Engineer: The target is the DUF2478 domain-containing protein from Bradyrhizobium.

Target sequence: MSCPILAALVYNEQAYPDDILKEVVDRCRARGFRLAGVVQHRSREAGHRCDMLLEDLATGQQSSIFAGRGRGAKGCQLDQDAMLQVVSQIEQALKGNPKLLILNKFGKVEAEGAGMRDLIAKAAWMGIPAIVGVPVCNLHAWREFAGELSAELHDSRDVEGWLVRTVSGTPLEKAAMMDPPP

Starting minibinder: MRKPRRIRVRVRGQLFSVRLYPNSDGSHRVIAQLDGDLDIVFLFRVEKSDDLEYTIKRVIERLLQ

Backbone model:
């Protein structure tokens, strides 16, 4: 196999790659590809609270997996029950053999051996390509986990190349270009 | 990525299907799945070893804890 089935989209924590991941989702859906996984959205309600929402890519359901402690700083606490429900939904989507698994972040929980880590292993076993946001601070842990099964991608050009080799076989077009008759 | 070597191992009476991907340094990336149960899949590295199957079994046994 000339291209790794897993990919880390490596990012600095201050510059989460929302636009790159949104583009991947939009282009895959324009081709009719089924997706599993989650992308994150930040809510602007109520100011500095931990308002991150995860959107399940198979169902469109949005879930809050962080509980605030009444502080505006980045002291959010993970809601473990909500996270388990999110993981369970993604596991169900994987059984449908989607074209791609997208996970928003390989965070501290995953680096420590829990969270969404098992979903990545399952995707690799099933032959389902997976792209995961990996903050630089967790890149060592990612490498210990995935090693040479993973490409390391740093920008949209890297992501496009990986998608072509593992998912589509041909360049993906944006949805705005998908109005020709069959 | 190269074609994996495939083996099967028995751990605590349970049969695992195992795929080994050799690394350039002689270690292996390993994916192991409990036969018939996609809920149990392990991904780990094993160092270069004279008895690779035994080493893999020990890792799986620890992970089953």
């Amino acid at each position: 196999m000339s291209c790794p089935i897993l990919a880390a989209l490596v990012y600095n924590e201050q510059a989460y790659p929302d636009d790159i991941l949104k583009e991947v989702v939009d282009r895959c859906r324009a081709r009719g590809f089924r997706l599993a996984g989650v992308v994150q959205h930040r809510s602007r309600e109520a100011g500095h609270r931990c308002d991150m929402l995860l959107e399940d890519l198979a169902t469109g359901q949005q879930s809050s997996i962080f509980a605030g402690r009444g502080r505006g700083a980045k002291g959010c606490q993970l809601d473990q029950d909500a996270m388990l429900q999110v993981v369970s939904q993604i596991e169900q989507a994987l059984k449908g053999n989607p074209k791609l698994l997208i996970l928003n972040k390989f965070g501290k929980v995953e680096a420590e051996g829990a969270g969404m880590r098992d979903l990545i292993a399952k995707a690799a076993w099933m032959g389902i390509p997976a792209i995961v946001g990996v903050p630089v601070c967790n890149l060592h842990a990612w490498r210990e986990f995935a090693g040479e099964l993973s490409a390391e991608l740093h920008d949209s050009r890297d992501v496009e190349g990986w998608l072509v080799r593992t998912v589509s076989g041909t360049p993906l077009e944006k949805a705005a270009m998908m109005d020709p008759p069959p | 990525m190269r074609k994996p070597r495939r083996i099967r191992v028995r751990v605590r009476g349970q049969l695992f299907s195992v795929r080994l991907y050799p690394n350039s340094d002689g270690s292996h990336r390993v994916i192991a799945q409990l036969d018939g149960d996609l809920d149990i899949v392990f991904l780990f590295r094993v160092e270069k070893s004279d008895d690779l199957e035994y080493t893999i079994k020990r890792v799986i046994e620890r992970l089953l804890q």

Analyst: Every structure and every effect on binding here is a computational prediction, not a measurement.

Engineer: If Arg19→Lys and Ser24→Thr were the only differences from the starting binder, would binding remain the same?

Analyst: No, it is predicted to increase, and this becomes the current lead. On the binder's second strand, Lys19 keeps arginine's hydrogen bond to the backbone of target Trp125. In the following loop, Ser24 only grazes target Glu148, whereas Thr24 rests against it and hydrogen-bonds through both backbone and side chain. Binder Gln33 also gains a hydrogen bond to Trp125. Threonine looks the likelier contributor, but the mutations arrive together.

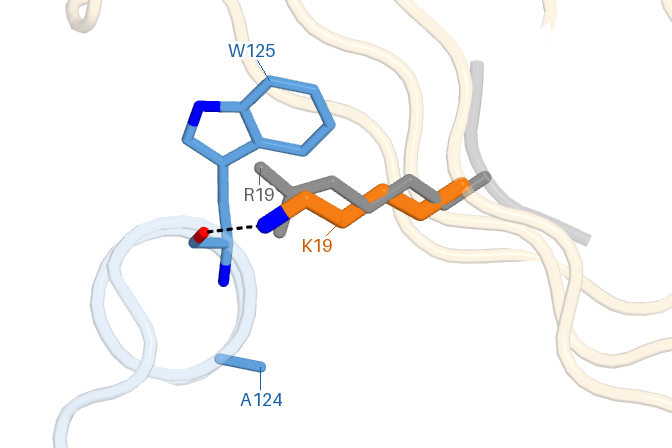
Arg19→Lys beside target Ala124 and Trp125, with the old side chain gray, the new one orange and target residues blue. These views use one predicted model apiece and draw its polar contacts as dashes; the description keeps to bonds found in a majority of the models.

Engineer: Could Ile31→His and Val41→Pro cost the binder some of its grip?

Analyst: Yes, the predicted grip loosens sharply, leaving no reliable bound arrangement. Ile31, on the third strand, lies against target Ala124, Trp125 and Leu149, while Val41, on the fourth, meets Ala121 and Lys122. Histidine brings polarity to a greasy patch, and proline lacks the backbone NH that strands use for pairing. Either could be responsible.

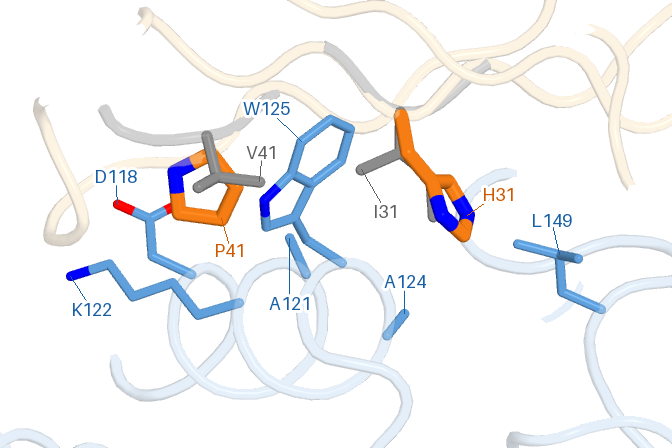
Ile31→His and Val41→Pro, laid onto the earlier pose, near target Ala121, Lys122, Ala124 and Trp125.

Engineer: Before I put Arg29→Tyr and Leu38→Phe on the order sheet, do they hurt binding?

Analyst: Yes, predicted binding suffers badly, and the binder cannot be placed with confidence. Arg29, on the third strand, hydrogen-bonds to the backbone of target Glu144, Phe145 and Ala146. Arginine can donate to several carbonyls at once, which tyrosine cannot imitate. Loop residue Leu38 touches target Lys122 and Met126, so a bulkier ring there may also matter.

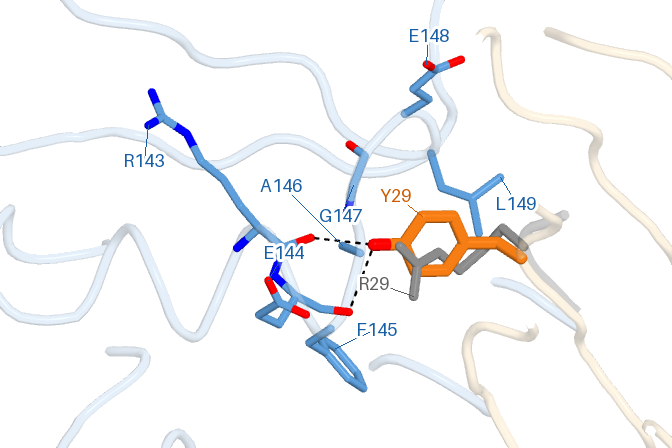
Arg29→Tyr beside the target stretch from Arg143 to Leu149.

Engineer: So if I introduce Asp39→Gly and Leu43→Arg, does binding go down?

Analyst: Yes, it drops steeply in the prediction, with no dependable complex. Loop residue Asp39 sits near target Glu91, so glycine removes a like-charge pairing, though it adds flexibility. Leu43, on the fourth strand, nestles against target Ala121 and Phe145. Putting a charge on that nonpolar surface is my main suspect, but this pair cannot isolate it.

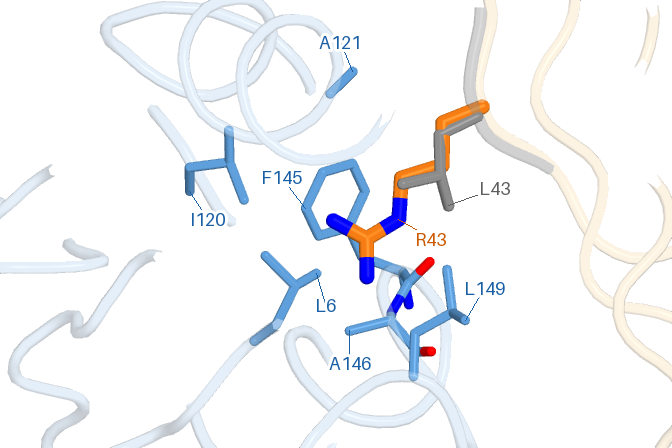
Leu43→Arg, laid onto the earlier pose, near target Ala121, Phe145 and Leu149.

Engineer: With only Arg29→Lys and Leu38→His changed in the current lead, would binding stay the same?

Analyst: No, it is expected to decrease greatly, again without a trustworthy placement. Lysine keeps the charge at 29 but lacks the broad, flat guanidinium group that reaches along the target backbone. That suggests charge alone is insufficient, although histidine also replaces the binder's nonpolar contact with target Lys122 and Met126.

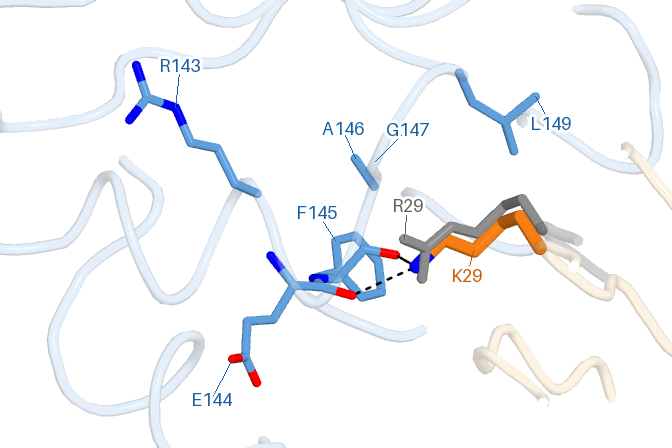
Arg29→Lys near target Glu144, Phe145 and Ala146.

Engineer: Could Val18→Phe and Arg29→Phe weaken the grip?

Analyst: Yes, the modelled grip loosens drastically, and no convincing complex emerges. Val18, on the second strand, only brushes target Trp125, while phenylalanine at 29 has no side-chain donors for the target backbone. Every Arg29 replacement so far accompanies a collapse, which points to the arginine, though each comes with another mutation.

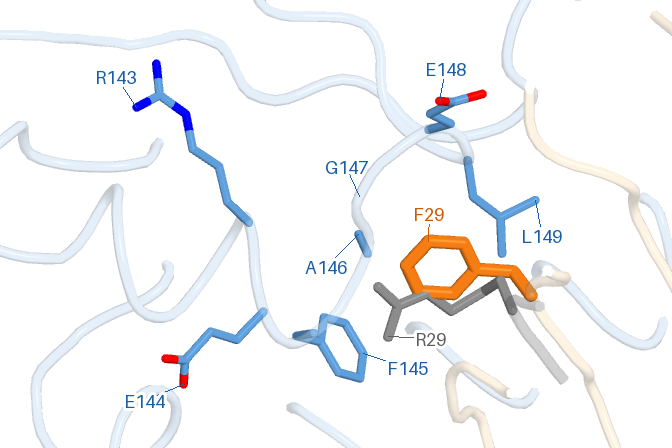
Arg29→Phe beside target residues Arg143 through Leu149.

Engineer: Before I order Met1→Phe, does it hurt binding?

Analyst: No, it is predicted to help, and it joins the current lead. At the binder's N-terminus, Met1 touches target Ile5 and makes a backbone hydrogen bond to Ser2. Phe1 gives up that bond but spreads across target Pro4, Ile5, Pro129 and Thr166. A rigid aromatic ring probably covers this largely nonpolar patch better than a flexible methionine.

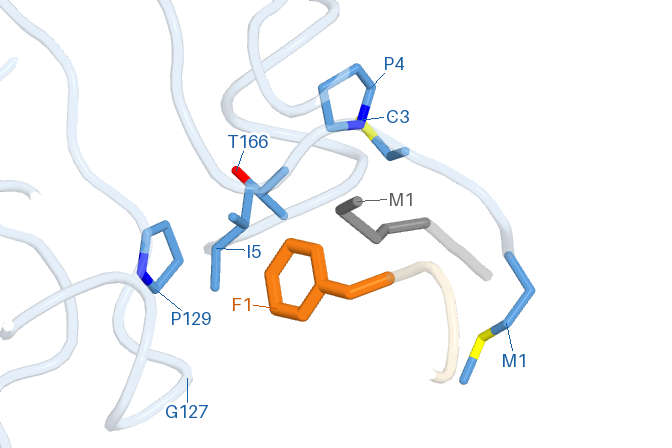
Met1→Phe among target Pro4, Ile5, Pro129 and Thr166.

Engineer: If I introduce Arg2→Val and Leu38→Asp, does binding go down?

Analyst: Yes, the computed binding drops. Arg2, in the N-terminal loop, lightly touches target Ser2, Cys3 and Glu148, and valine only skims Ser2. Asp38 gains a backbone hydrogen bond to target Lys122 but loses leucine's contact with Met126. The cost could come from that lost nonpolar contact or from removing a positive charge near Glu148.

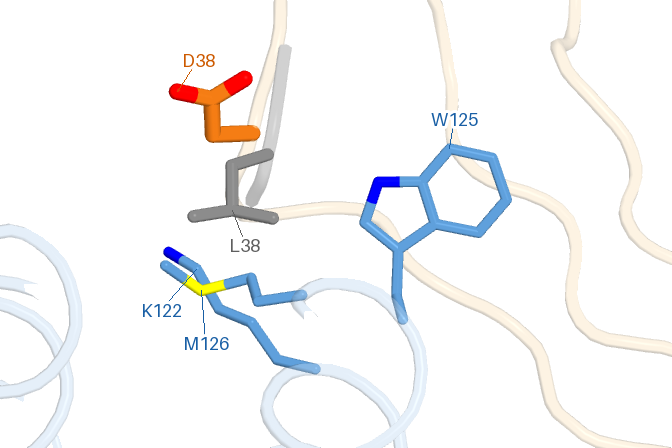
Leu38→Asp near target Lys122, Trp125 and Met126.

Engineer: If Asn23→Lys were the only difference from the current lead, would binding remain the same?

Analyst: No, it would decrease substantially, according to the prediction. Position 23, on the second strand, touches target Glu148 with either residue, but lysine forms no salt bridge there. Binder Thr24 loses its hydrogen bonds and packing with Glu148. Binder Arg2 gains a salt bridge to that glutamate and a backbone bond to target Ser2, and Arg29 now touches Glu148, apparently without compensating. An opposite charge may simply disturb a good local arrangement.

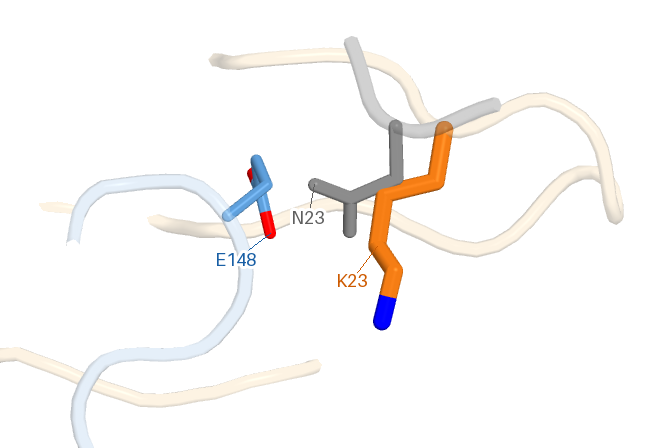
Asn23→Lys beside target Glu148.

Engineer: Could Ser17→Arg and Leu43→Ile cost some grip?

Analyst: No, the predicted grip stays about as before, so neither is kept. Arg17, on the second strand, leans on target Trp125 as serine does. Ile43 preserves the contacts with target Ala121 and Phe145, while binder Arg29 slips out of packing contact with Ala146. Position 43 seems to accept a similarly sized hydrophobic side chain.

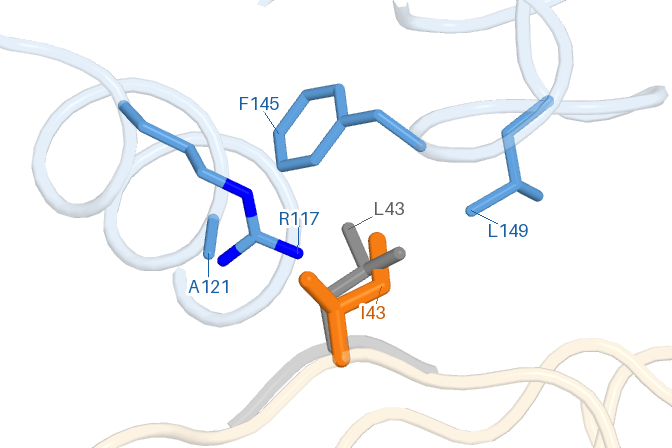
Leu43→Ile near target Ala121, Phe145 and Leu149.

Engineer: Before Ser17→Asn and Asn23→Gln go on the order sheet, do they hurt binding?

Analyst: No, they are expected to help, and both enter the current lead. Asn17 still touches target Trp125. Gln23, one methylene longer than asparagine, adds a hydrogen bond to the backbone of target Glu148. Binder Arg2 gains a salt bridge with Glu148, and Arg29 reaches the target's Arg143 backbone and Gly147, though Ile31 loses touch with Leu149. Glutamine's reach is a plausible explanation, but its share isn't isolated.

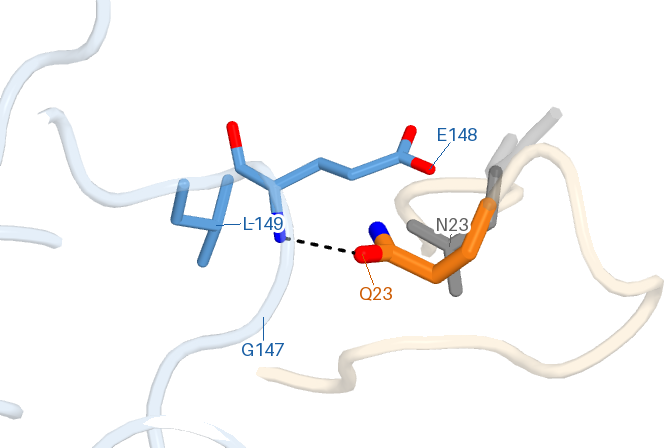
Asn23→Gln beside target Gly147, Glu148 and Leu149.

Engineer: So if I introduce Lys19→Trp and Ile31→Met, does binding go down?

Analyst: Yes, predicted binding plunges, and the binder finds no credible position. Lys19 hydrogen-bonds to the backbone of target Trp125, as arginine does at the start, and a bulky indole may be unable to do so. Methionine remains hydrophobic but lacks the branched shape that Ile31 sets against target Ala124 and Trp125. I can't separate the two effects.

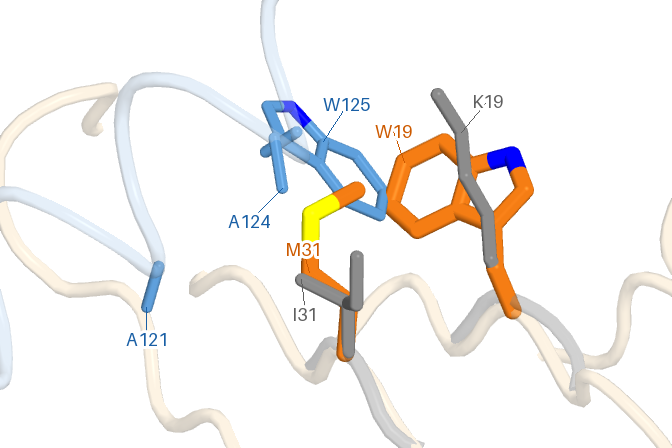
Ile31→Met and Lys19→Trp, laid onto the earlier pose, near target Ala121, Ala124 and Trp125.

Engineer: With Tyr21→Phe as the only change, would binding remain the same?

Analyst: No, it is predicted to decrease. Either ring, on the second strand, lies against target Leu149. Binder Leu43 gains contact with Leu149, while Arg2 loses its salt bridge to target Glu148. The missing hydroxyl has no modelled hydrogen bond to the target, so the contacts don't fully explain why it matters.

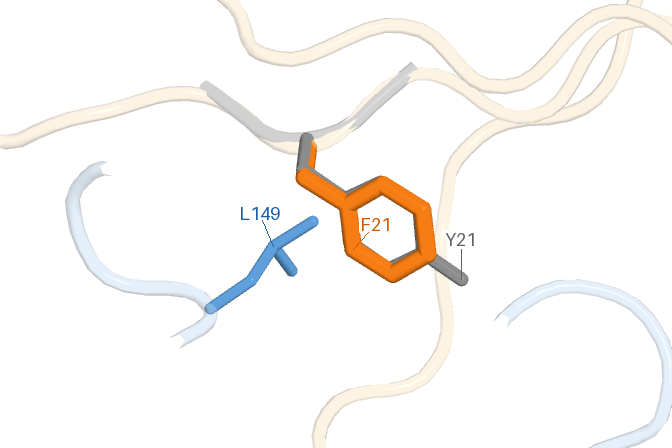
Tyr21→Phe beside target Leu149.

Engineer: Could Thr24→His loosen the grip?

Analyst: No, the computed grip is essentially unchanged, and threonine stays. Histidine reproduces this loop position's packing and its backbone and side-chain hydrogen bonds with target Glu148. Both residues can donate to a carboxylate, which may matter more here than their shapes.

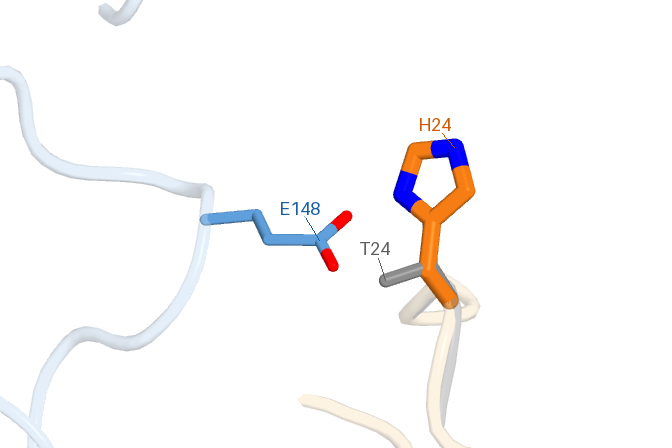
Thr24→His beside target Glu148.

Engineer: Before I order Val18→Leu, does it hurt binding?

Analyst: No, it is predicted to be about neutral, and it isn't carried forward. Leucine, like valine, makes only glancing contact with target Trp125. Neighbouring side chains on a strand point opposite ways, so with binder residues 17 and 19 facing the target, 18 probably faces away.

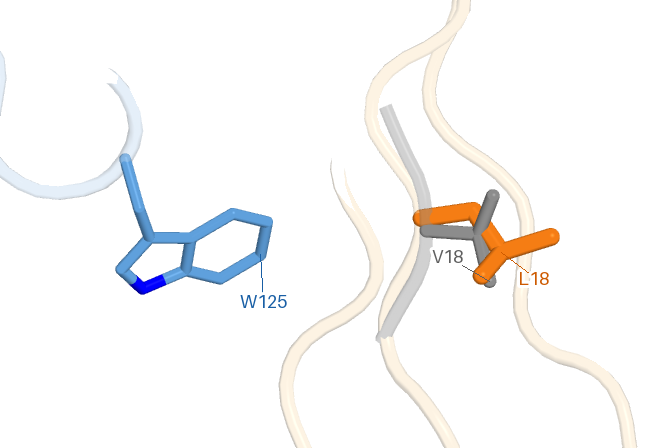
Val18→Leu near target Trp125.

Engineer: If I introduce Tyr21→Ile and Gln23→His, does binding go down?

Analyst: Yes, it falls a long way in the prediction. Ile21 still touches target Leu149, which binder Leu43 now meets too. His23 stays against target Glu148 but loses glutamine's hydrogen bond to its backbone. Binder Phe1 also comes away from target Pro4, Ile5 and Thr166, suggesting a wider shift that either mutation could cause.

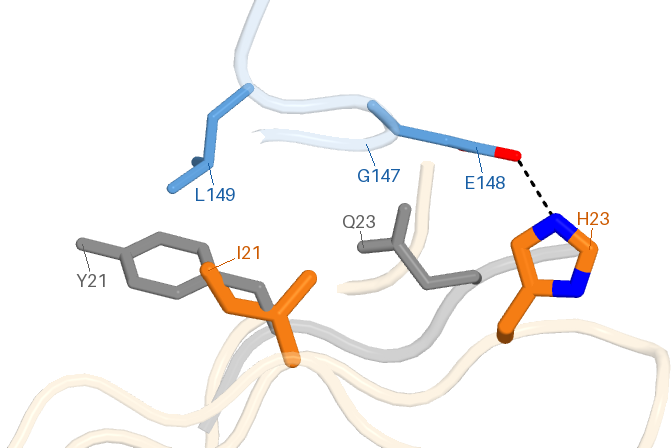
Gln23→His and Tyr21→Ile near target Gly147, Glu148 and Leu149.

Engineer: Which design comes out best overall?

Analyst: The one from round 11, carrying Met1→Phe, Ser17→Asn, Arg19→Lys, Asn23→Gln and Ser24→Thr. It is predicted to bind far better than the start, with a confidently modelled interface.

Final sequence: FRKPRRIRVRVRGQLFNVKLYPQTDGSHRVIAQLDGDLDIVFLFRVEKSDDLEYTIKRVIERLLQ

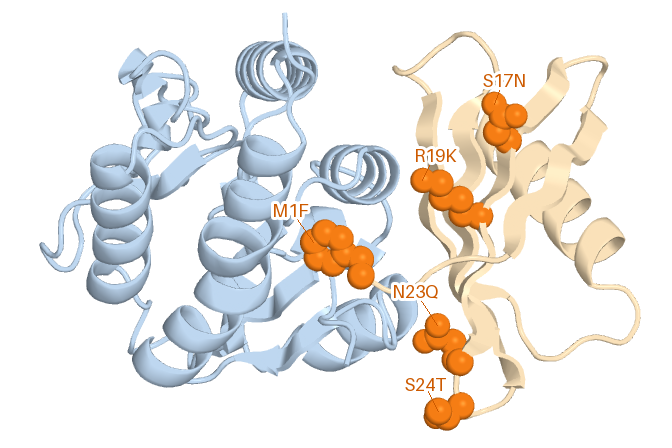
The whole final complex, with the target pale blue, the binder pale orange and side chains that differ from the start as orange spheres.

Engineer: What does this target want from a binder?

Analyst: The predictions favor hydrophobic strand residues, here Ile31, Val41 and Leu43, against the target's Ala121, Ala124, Trp125 and Phe145, with isoleucine apparently tolerated at 43. They favor phenylalanine at binder position 1 for the patch around target Pro4 and Ile5, and tyrosine at 21 beside target Leu149.

Around those contacts, they favor well-placed hydrogen-bond donors: lysine or arginine at 19 for the target's Trp125 backbone, and Arg29 for its backbone from Arg143 to Phe145. Target Glu148 is best served by Gln23 and threonine or histidine at 24, with Arg2 supplying a salt bridge.

The clearest things to avoid are lysine at 23 and phenylalanine at 21, each predicted to weaken binding on its own. On the less certain evidence of paired mutations, the predictions also argue against replacing Arg29, Ile31 or Leu38, and against tryptophan at 19, proline at 41 or a charge at 43.